Mutating a minibinder against an Aha1-like domain

The target was the Activator of Hsp90 ATPase homologue 1/2-like C-terminal domain-containing protein from Alphaproteobacteria.

Target sequence: MEAPVVKTGMLIRRPADEVYQAFTEPGVTSWFWFTHADRRMSPGAQLTWTWGMYGVATRVLVKALEPNRRILIDWNLDDDPTEVEWTFEERGPATWVEVSNRGFPASDAGVKAALEAMEGFTLALAGAKIWLERAIEPTFILDRFPDQVLPSWKPKL

Starting minibinder: NKGGGFMSEEDKKKLDELVEKVEKLLEEEKYEEAKEEILKMIKILKKNFPEDESKMNKLDFIQEQAEKGEPSKLKTHLNALIIIAFGRLR

Co-folded model of the target and the binder:
Amino acid sequence: MEAPVVKTGMLIRRPADEVYQAFTEPGVTSWFWFTHADRRMSPGAQLTWTWGMYGVATRVLVKALEPNRRILIDWNLDDDPTEVEWTFEERGPATWVEVSNRGFPASDAGVKAALEAMEGFTLALAGAKIWLERAIEPTFILDRFPDQVLPSWKPKL
Amino acid sequence: NKGGGFMSEEDKKKLDELVEKVEKLLEEEKYEEAKEEILKMIKILKKNFPEDESKMNKLDFIQEQAEKGEPSKLKTHLNALIIIAFGRLR
């Protein structure tokens, strides 16, 4: 069994600087993905990303930031880390963004983790697309595990 | 919210009026005026949610972007502010 590799992508019809900011600025990610970061991203930084709706967090090591072109990080730094890479390619007024995730073990558990990562990053890409292009609040991440959403985050009826 | 995240009925009404004003200004393509009203909305929201880090991060980012004055982003800024203020788009 070969080690699984996640690769997913999305054309987002916004300029590369805007799309890059959507994945580096907590003021933007909090619309569709993680809701808090304890510090700014910079090369070599270790930081904590938190999904407030679920009360979960991951620690991240920033390995490279190439403005408007690339983000490279180690994900889940303290517990079986994997490497995540964003690349941003200009396509006229739009951006082809691709996320890859490597370093999963060559096992059934590794395949399961990779499938979950594929789903999570694809939902994040879709959320970023809808938010940036349409300014519609994307609830993909919030709605993925509705029974795990903390009470303060549940919508009132 | 923590830190006195209660918004007065007066501020809610003022924000409602500002939303309508910005929408009209955008329809009339009066982008500089719409920007100024958006900045007023941000000021009110920052006053009401000073210790809500998630909201403050969003407000700081929107303010930075609005001050650059790009007309194509003004509707997005307004929609974001509506969600922050009222919890959903109007």
């Amino acid at each position: 069994m070969e080690a699984p590799v996640v690769k997913t992508g999305m054309l987002i019809r916004r300029p590369a600087d805007e799309v890059y900011q959507a994945f580096t600025e907590p003021g933007v990610t909090s619309w569709f993905w993680f809701t808090h970061a304890d510090r700014r991203m910079s090369p070599g930084a270790q930081l904590t990303w938190t999904w407030g709706m679920y009360g979960v967090a991951t620690r991240v090591l920033v390995k490279a930031l190439e403005p408007n072109r690339r983000i490279l990080i180690d994900w889940n730094l303290d517990d079986d880390p994997t490497e995540v890479e964003w690349t941003f390619e200009e396509r006229g007024p739009a951006t082809w963004v691709e996320v890859s995730n490597r370093g999963f073990p060559a096992s059934d558990a590794g395949v399961k983790a990779a499938l979950e990562a594929m789903e999570g990053f694809t939902l994040a890409l879709a959320g970023a697309k809808i938010w940036l292009e349409r300014a519609i609040e994307p609830t993909f991440i919030l709605d993925r595990f509705p029974d795990q959403v903390l009470p303060s985050w549940k919508p009132k009826l | 919210n923590k830190g006195g995240g209660f918004m007065s009925e007066e501020d809610k009404k003022k924000l409602d009026e500002l939303v309508e004003k910005v929408e009209k200004l955008l329809e009339e393509e009066k982008y500089e005026e719409a920007k100024e009203e958006i900045l007023k909305m941000i000021k009110i929201l920052k006053k009401n949610f000073p210790e809500d880090e998630s909201k403050m991060n969003k407000l700081d980012f929107i303010q930075e972007q609005a001050e650059k004055g790009e007309p194509s982003k003004l509707k997005t800024h307004l929609n974001a502010l509506i969600i922050i203020a009222f919890g959903r788009l109007r």

All structures and binding outcomes here came from a model's predictions, and none was measured in an experiment.

1. Mutating the binder's lysine 58 to valine was predicted to be damaging. In the starting design, which served as the template, this helix 3 lysine lay against the target's Ser30 and Trp31. With valine, the model could not place the binder reliably, perhaps because such a short side chain cannot span that surface.

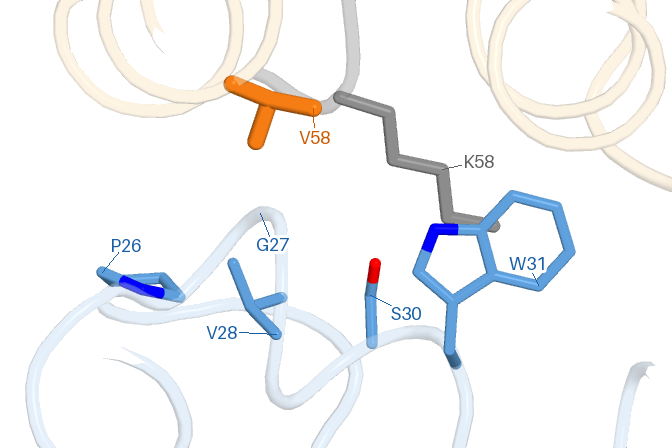
Lysine 58 to valine near target Ser30 and Trp31, with the old side chain in gray, the new one in orange and target residues in blue. Dashes in these pictures mark polar contacts in a single prediction; the text follows the consensus of the predictions, so the two can differ.

2. Changing lysine 58 to histidine also lowered predicted affinity. The binder's position became uncertain, which suggests that a compact ring was no substitute for lysine's flexible, charged chain beside the target's Ser30 and Trp31.

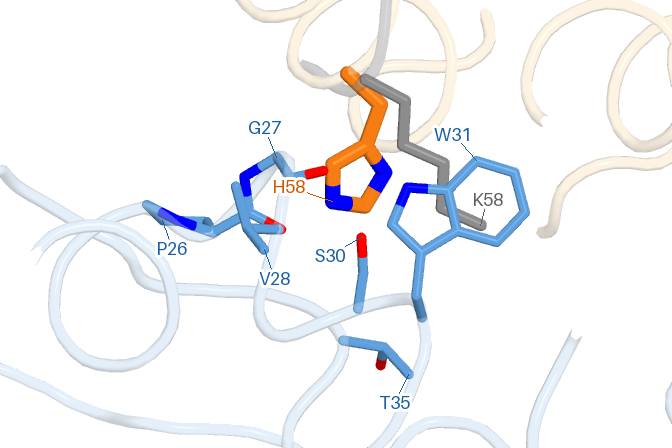
Lysine 58 to histidine, laid onto the template's pose near target Ser30, Trp31 and Thr35.

3. A design combining asparagine 57 to serine, threonine 76 to isoleucine and alanine 80 to arginine was inferior by the score. Asn57 had grazed the target's Pro26 and Gly27, Thr76 had no lasting contact, and Ala80, on helix 4, had rested against target Trp31 and Trp131. Arginine may have crowded those rings, but no dependable complex emerged and no single mutation could be blamed.

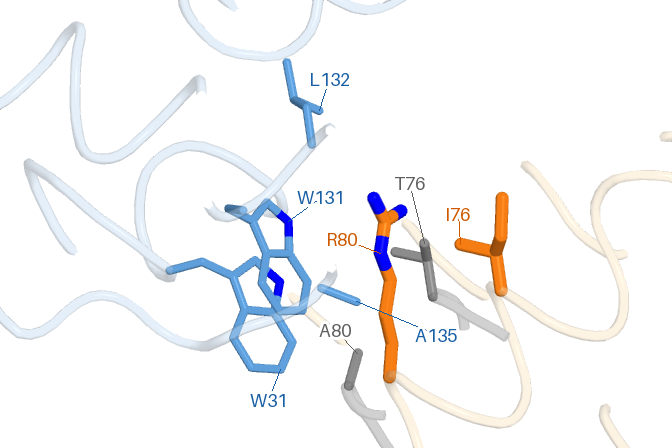
Alanine 80 to arginine and threonine 76 to isoleucine, with target Trp31, Trp131 and Ala135.

4. With isoleucine 83 to glycine, isoleucine 84 to leucine and leucine 89 to alanine, predicted affinity fell. Both helix 4 isoleucines had touched the target's Trp31, and Ile83 also reached Trp131, while Leu89, in the tail, only brushed target Ala135. Glycine removes a side chain and tends to loosen a helix, which could have contributed to the uncertain docking.

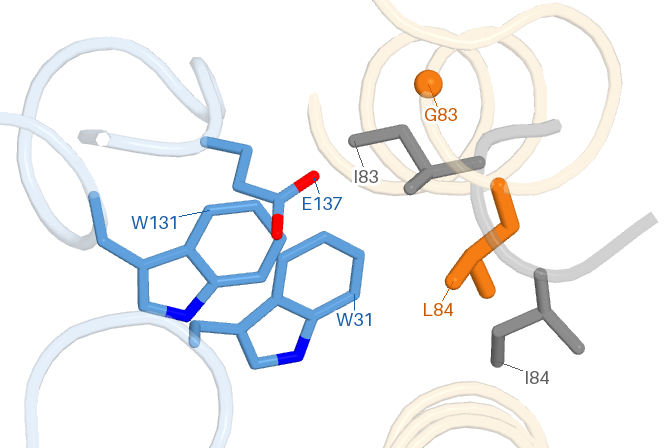
Isoleucine 83 to glycine and isoleucine 84 to leucine beside target Trp31 and Trp131.

5. Serine 54 to aspartate, serine 72 to glycine and leucine 89 to phenylalanine were together predicted to be damaging. Ser54 had made glancing contact with the target's Ser30 and Thr35, as had Leu89 with Ala135, and Ser72 had no regular partner. These marginal contacts did not explain why the model lost confidence in the complex.

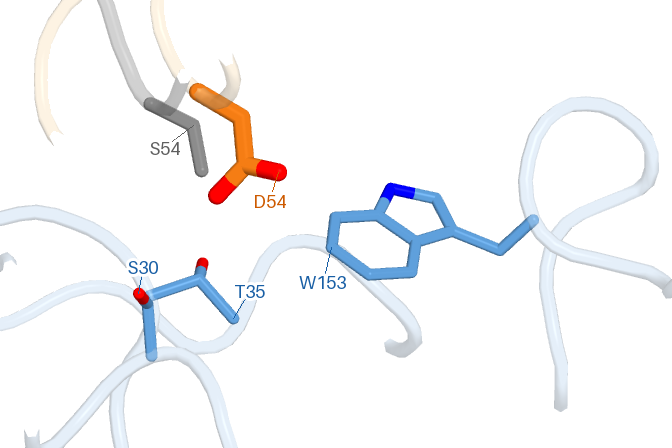
Serine 54 to aspartate near target Ser30, Thr35 and Trp153.

6. The design carrying lysine 58 to leucine, asparagine 79 to tyrosine and isoleucine 83 to lysine scored as inferior to the template. It had no trustworthy pose. Asn79 had only skimmed the target's Ala135, but the other two positions had flanked target Trp31. Since replacing Lys58 alone had already hurt, this result said little about the other mutations.

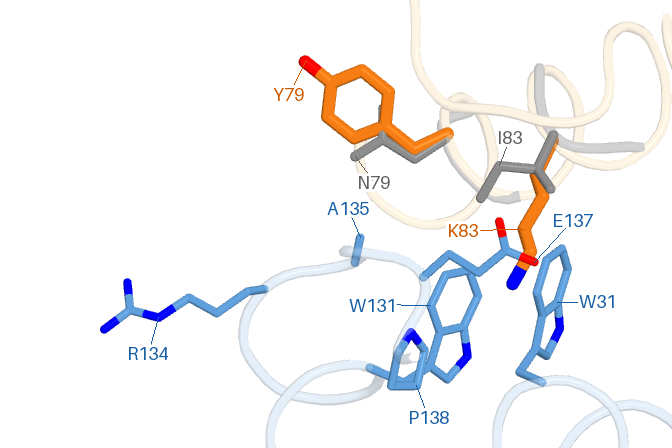
Isoleucine 83 to lysine and asparagine 79 to tyrosine, laid onto the template's pose near target Trp31, Trp131 and Ala135.

7. Predicted affinity rose sharply with glutamate 53 to leucine, alanine 80 to glutamate and isoleucine 83 to leucine. Leu53, on helix 3, gave up a hydrogen bond to the target's His36 but still leaned on it. Glu80 and Leu83 both kept contact with target Trp31 and Trp131. Elsewhere, binder Asn57 settled against target Pro26, and binder Glu64 formed a salt bridge with target Arg40. The interface may have seated better as a whole, though no one mutation could take the credit. This design became the template.

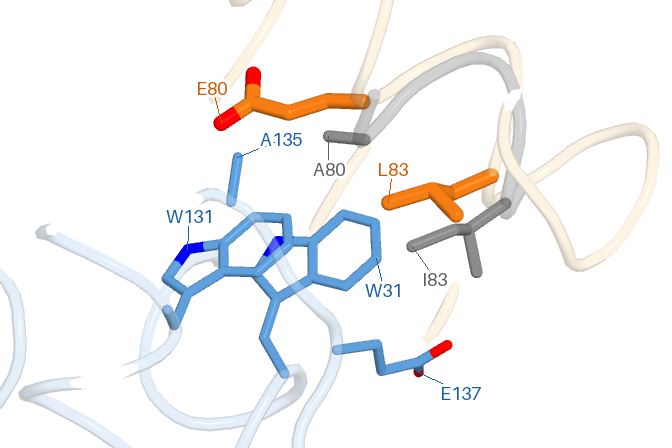
Isoleucine 83 to leucine and alanine 80 to glutamate beside target Trp31 and Trp131.

8. Mutating phenylalanine 61 to tryptophan was predicted to be advantageous. Both residues lay on helix 3 against the target's Gln21, Glu25, Gly27 and Val28. Glycine's lack of a side chain leaves room for a flat ring, and the larger indole probably covered this patch more fully. Trp61 joined the template.

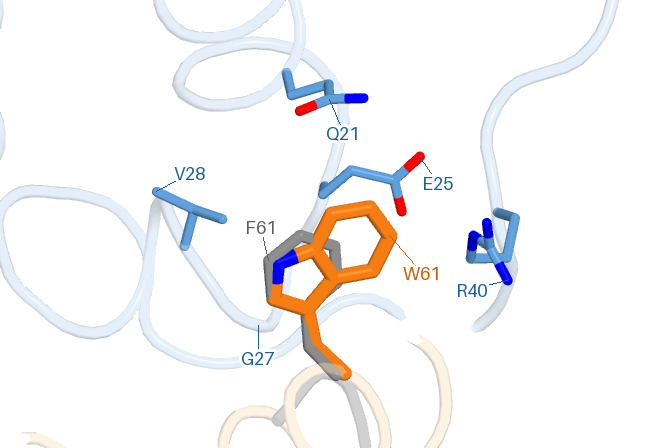
Phenylalanine 61 to tryptophan against target Gln21, Glu25, Gly27 and Val28.

9. Serine 54 to alanine, glutamate 80 to aspartate and isoleucine 84 to leucine brought a steep fall in predicted affinity. In the template, these positions had touched the target's Trp153, Trp131 and Trp31, respectively. Removing a hydroxyl, shortening an acid and moving a branch are modest changes, yet together they left the binding mode unresolved.

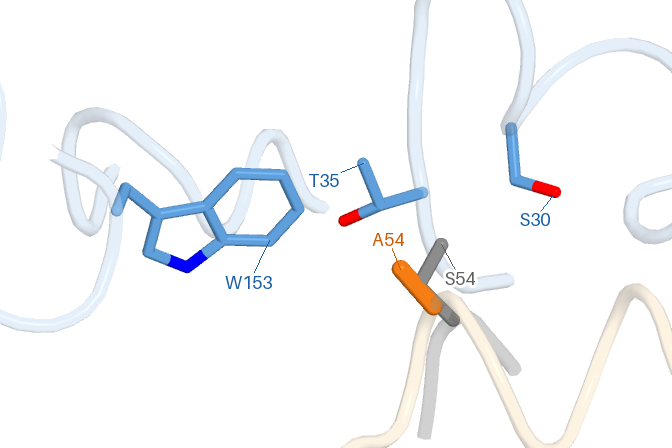
Serine 54 to alanine near target Ser30, Thr35 and Trp153.

10. Combining asparagine 57 to aspartate, tryptophan 61 to phenylalanine and leucine 83 to isoleucine gave an inferior design by the score. Asp57 stayed on the target's Pro26 but hydrogen-bonded to His36 instead of the Thr35 backbone. Phe61 touched the same residues as tryptophan, while Ile83 kept target Trp31 and lost Trp131. Undoing the earlier gain at position 61 likely accounted for some of the drop.

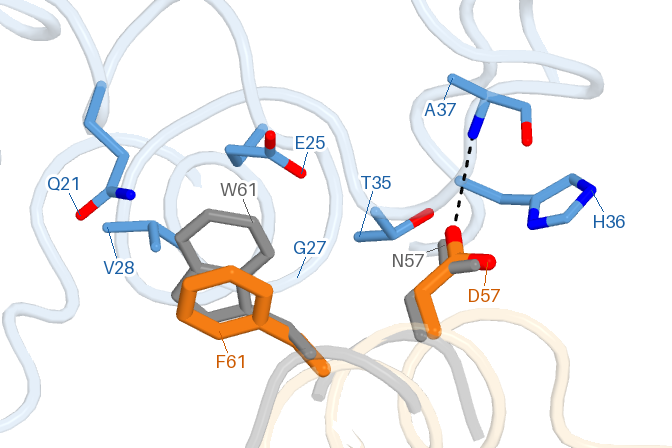
Tryptophan 61 to phenylalanine and asparagine 57 to aspartate, with target Glu25, Gly27, Thr35 and His36.

11. Asparagine 1 to alanine was predicted to be tolerated, with essentially no change. Neither residue, at the binder's N-terminal tip, engaged the target consistently. The template kept Asn1.

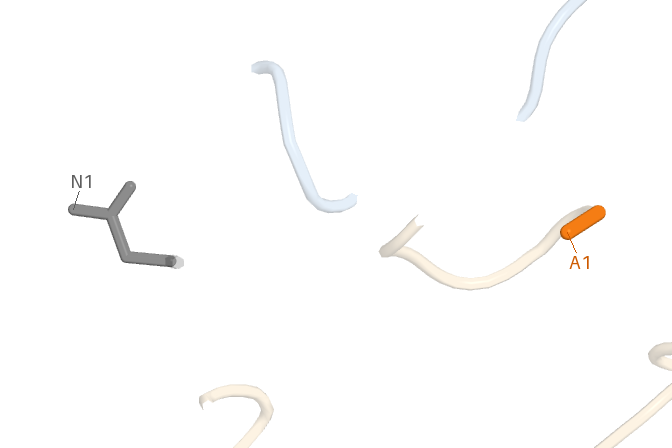
Asparagine 1 to alanine, with the old binder laid onto the new pose and no target residue close enough to draw.

12. Leucine 53 to isoleucine, lysine 58 to isoleucine and leucine 83 to phenylalanine were predicted to be severely damaging as a set. Leu53 had rested on the target's His36, and Leu83 on Trp31 and Trp131. Lys58 by now had a salt bridge to target Glu137 as well as its contacts with Ser30 and Trp31. Isoleucine cannot form that bridge, which is one possible reason the model found no convincing arrangement.

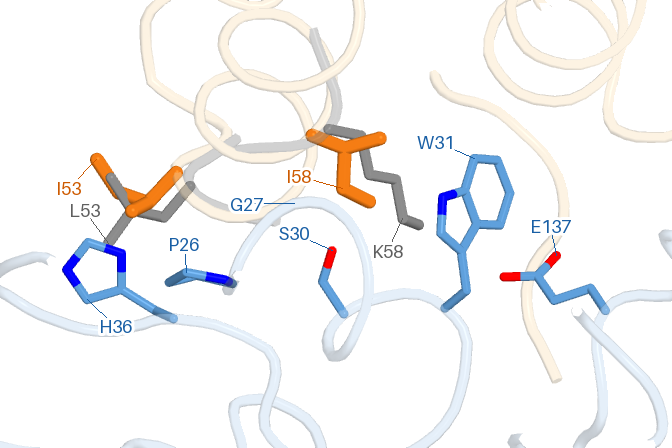
Lysine 58 to isoleucine and leucine 53 to isoleucine, laid onto the template's pose near target Trp31, His36 and Glu137.

13. Predicted affinity fell a long way when isoleucine 84 was changed to histidine. The isoleucine had pressed against the target's Trp31, and without it the binder could not be docked with confidence. A flat, polar ring probably suited this spot less well than a branched hydrocarbon.

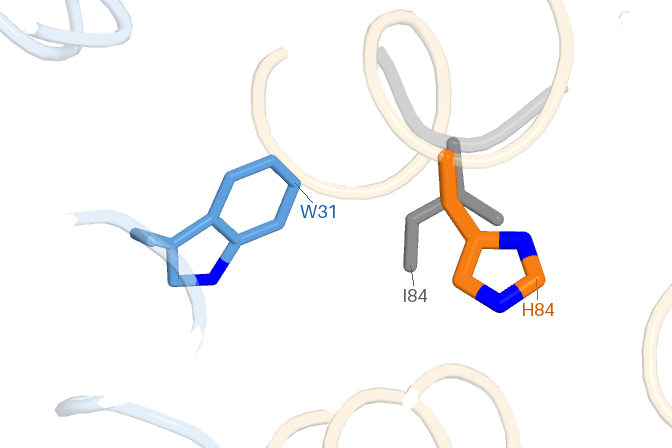
Isoleucine 84 to histidine beside target Trp31.

14. Glutamate 64 to glutamine was inferior by the score. The salt bridge from helix 3 to the target's Arg40 disappeared, and glutamine found no lasting partner. The two side chains are nearly the same size, so the negative charge appeared to be what mattered.

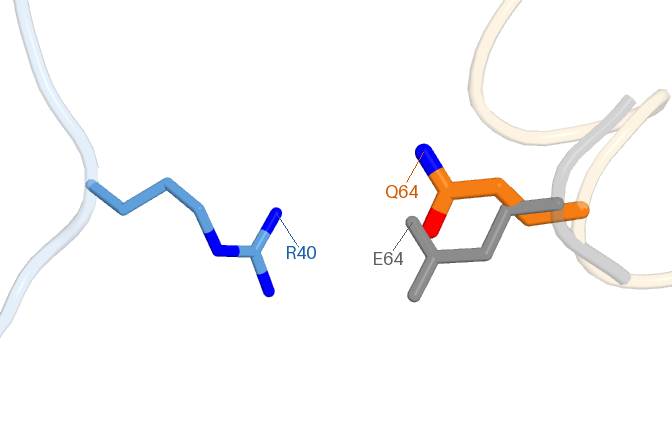
Glutamate 64 to glutamine near target Arg40.

15. Mutating leucine 83 to lysine raised predicted affinity. Lysine preserved the contacts with the target's Trp31 and Trp131, reached Glu137 and hydrogen-bonded to the backbone of Ala135. Binder Ser54 also gained contact with target Thr35. Lysine's hydrocarbon stem can lie along aromatic rings while its amine reaches polar groups beyond them, which plausibly explained the gain. The same mutation had appeared in design 6, but with two others and on an earlier template. This time it was carried forward.

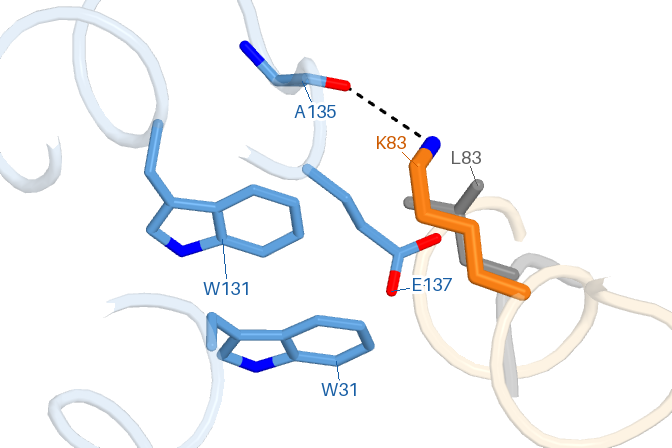
Leucine 83 to lysine among target Trp31, Trp131, Ala135 and Glu137.

16. Tryptophan 61 to histidine was predicted to be strongly damaging. Histidine still touched the target's Gln21, Glu25, Gly27 and Val28, but its smaller, more polar ring presumably covered them less well. Binder Glu64 also came close to the like charge of target Glu25. A hydrogen bond from binder Arg88 to the target's Lys156 backbone was not enough to compensate.

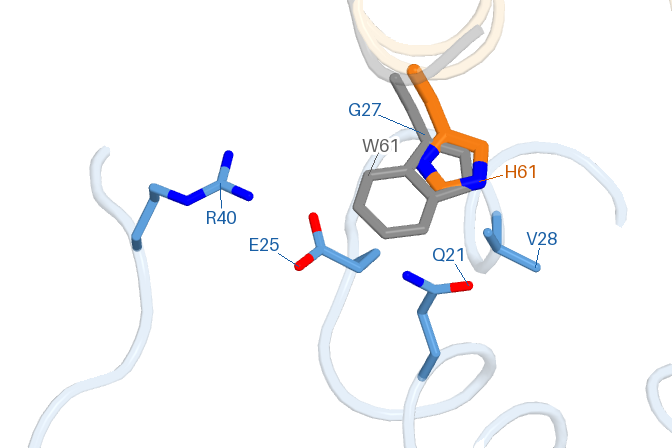
Tryptophan 61 to histidine against target Gln21, Glu25, Gly27 and Val28.

17. A design with asparagine 57 to tyrosine, glycine 87 to asparagine and leucine 89 to isoleucine was far inferior by the score. Asn57 had sat against the target's Pro26 and His36 and hydrogen-bonded to the Thr35 backbone. In the tail, Gly87 had grazed target Lys156, and Leu89 had lain on Glu137 and Thr139. Tyrosine may have been too bulky, but the pose was unreliable and the three effects could not be separated.

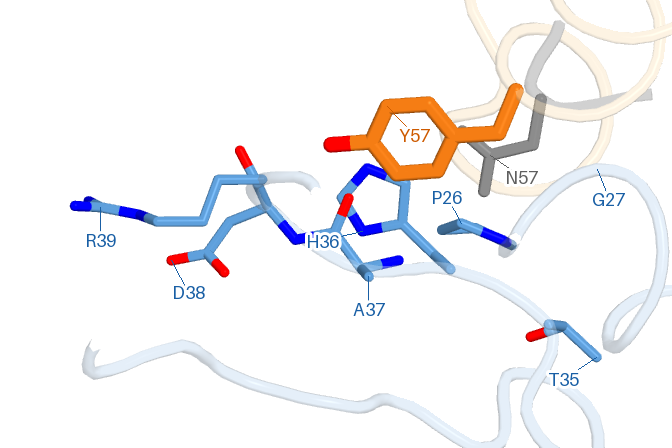
Asparagine 57 to tyrosine, laid onto the template's pose near target Pro26, Thr35 and His36.

The best design was number 15, which carried Leu53, Trp61, Glu80 and Lys83. Its interface was modelled with confidence, and its predicted affinity was far above that of the start.

Final minibinder: NKGGGFMSEEDKKKLDELVEKVEKLLEEEKYEEAKEEILKMIKILKKNFPEDLSKMNKLDWIQEQAEKGEPSKLKTHLNELIKIAFGRLR

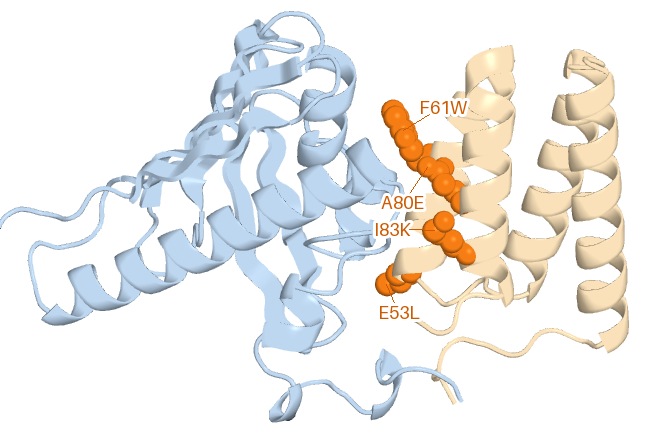
The final complex, with the target in pale blue, the binder in pale orange and the side chains that differ from the start as orange spheres.

On the binder's helix 3, the predictions favored a large aromatic at 61, with tryptophan ahead of phenylalanine and histidine, and a negative charge at 64 to meet the target's Arg40. They also favored lysine at 58, beside target Ser30 and Trp31, since every design that replaced it fared worse. On helix 4, they favored a hydrophobic isoleucine at 84 against target Trp31, and lysine at 83, long enough to cross Trp31 and Trp131 and reach the Ala135 backbone.

Binder Leu53, Ser54, Asn57, Glu80 and the tail from Arg88 to Arg90 completed the modelled interface, but none was tested alone. The clearest changes to avoid, by these predictions, were valine or histidine at 58, a smaller ring at 61, loss of the charge at 64 and histidine at 84.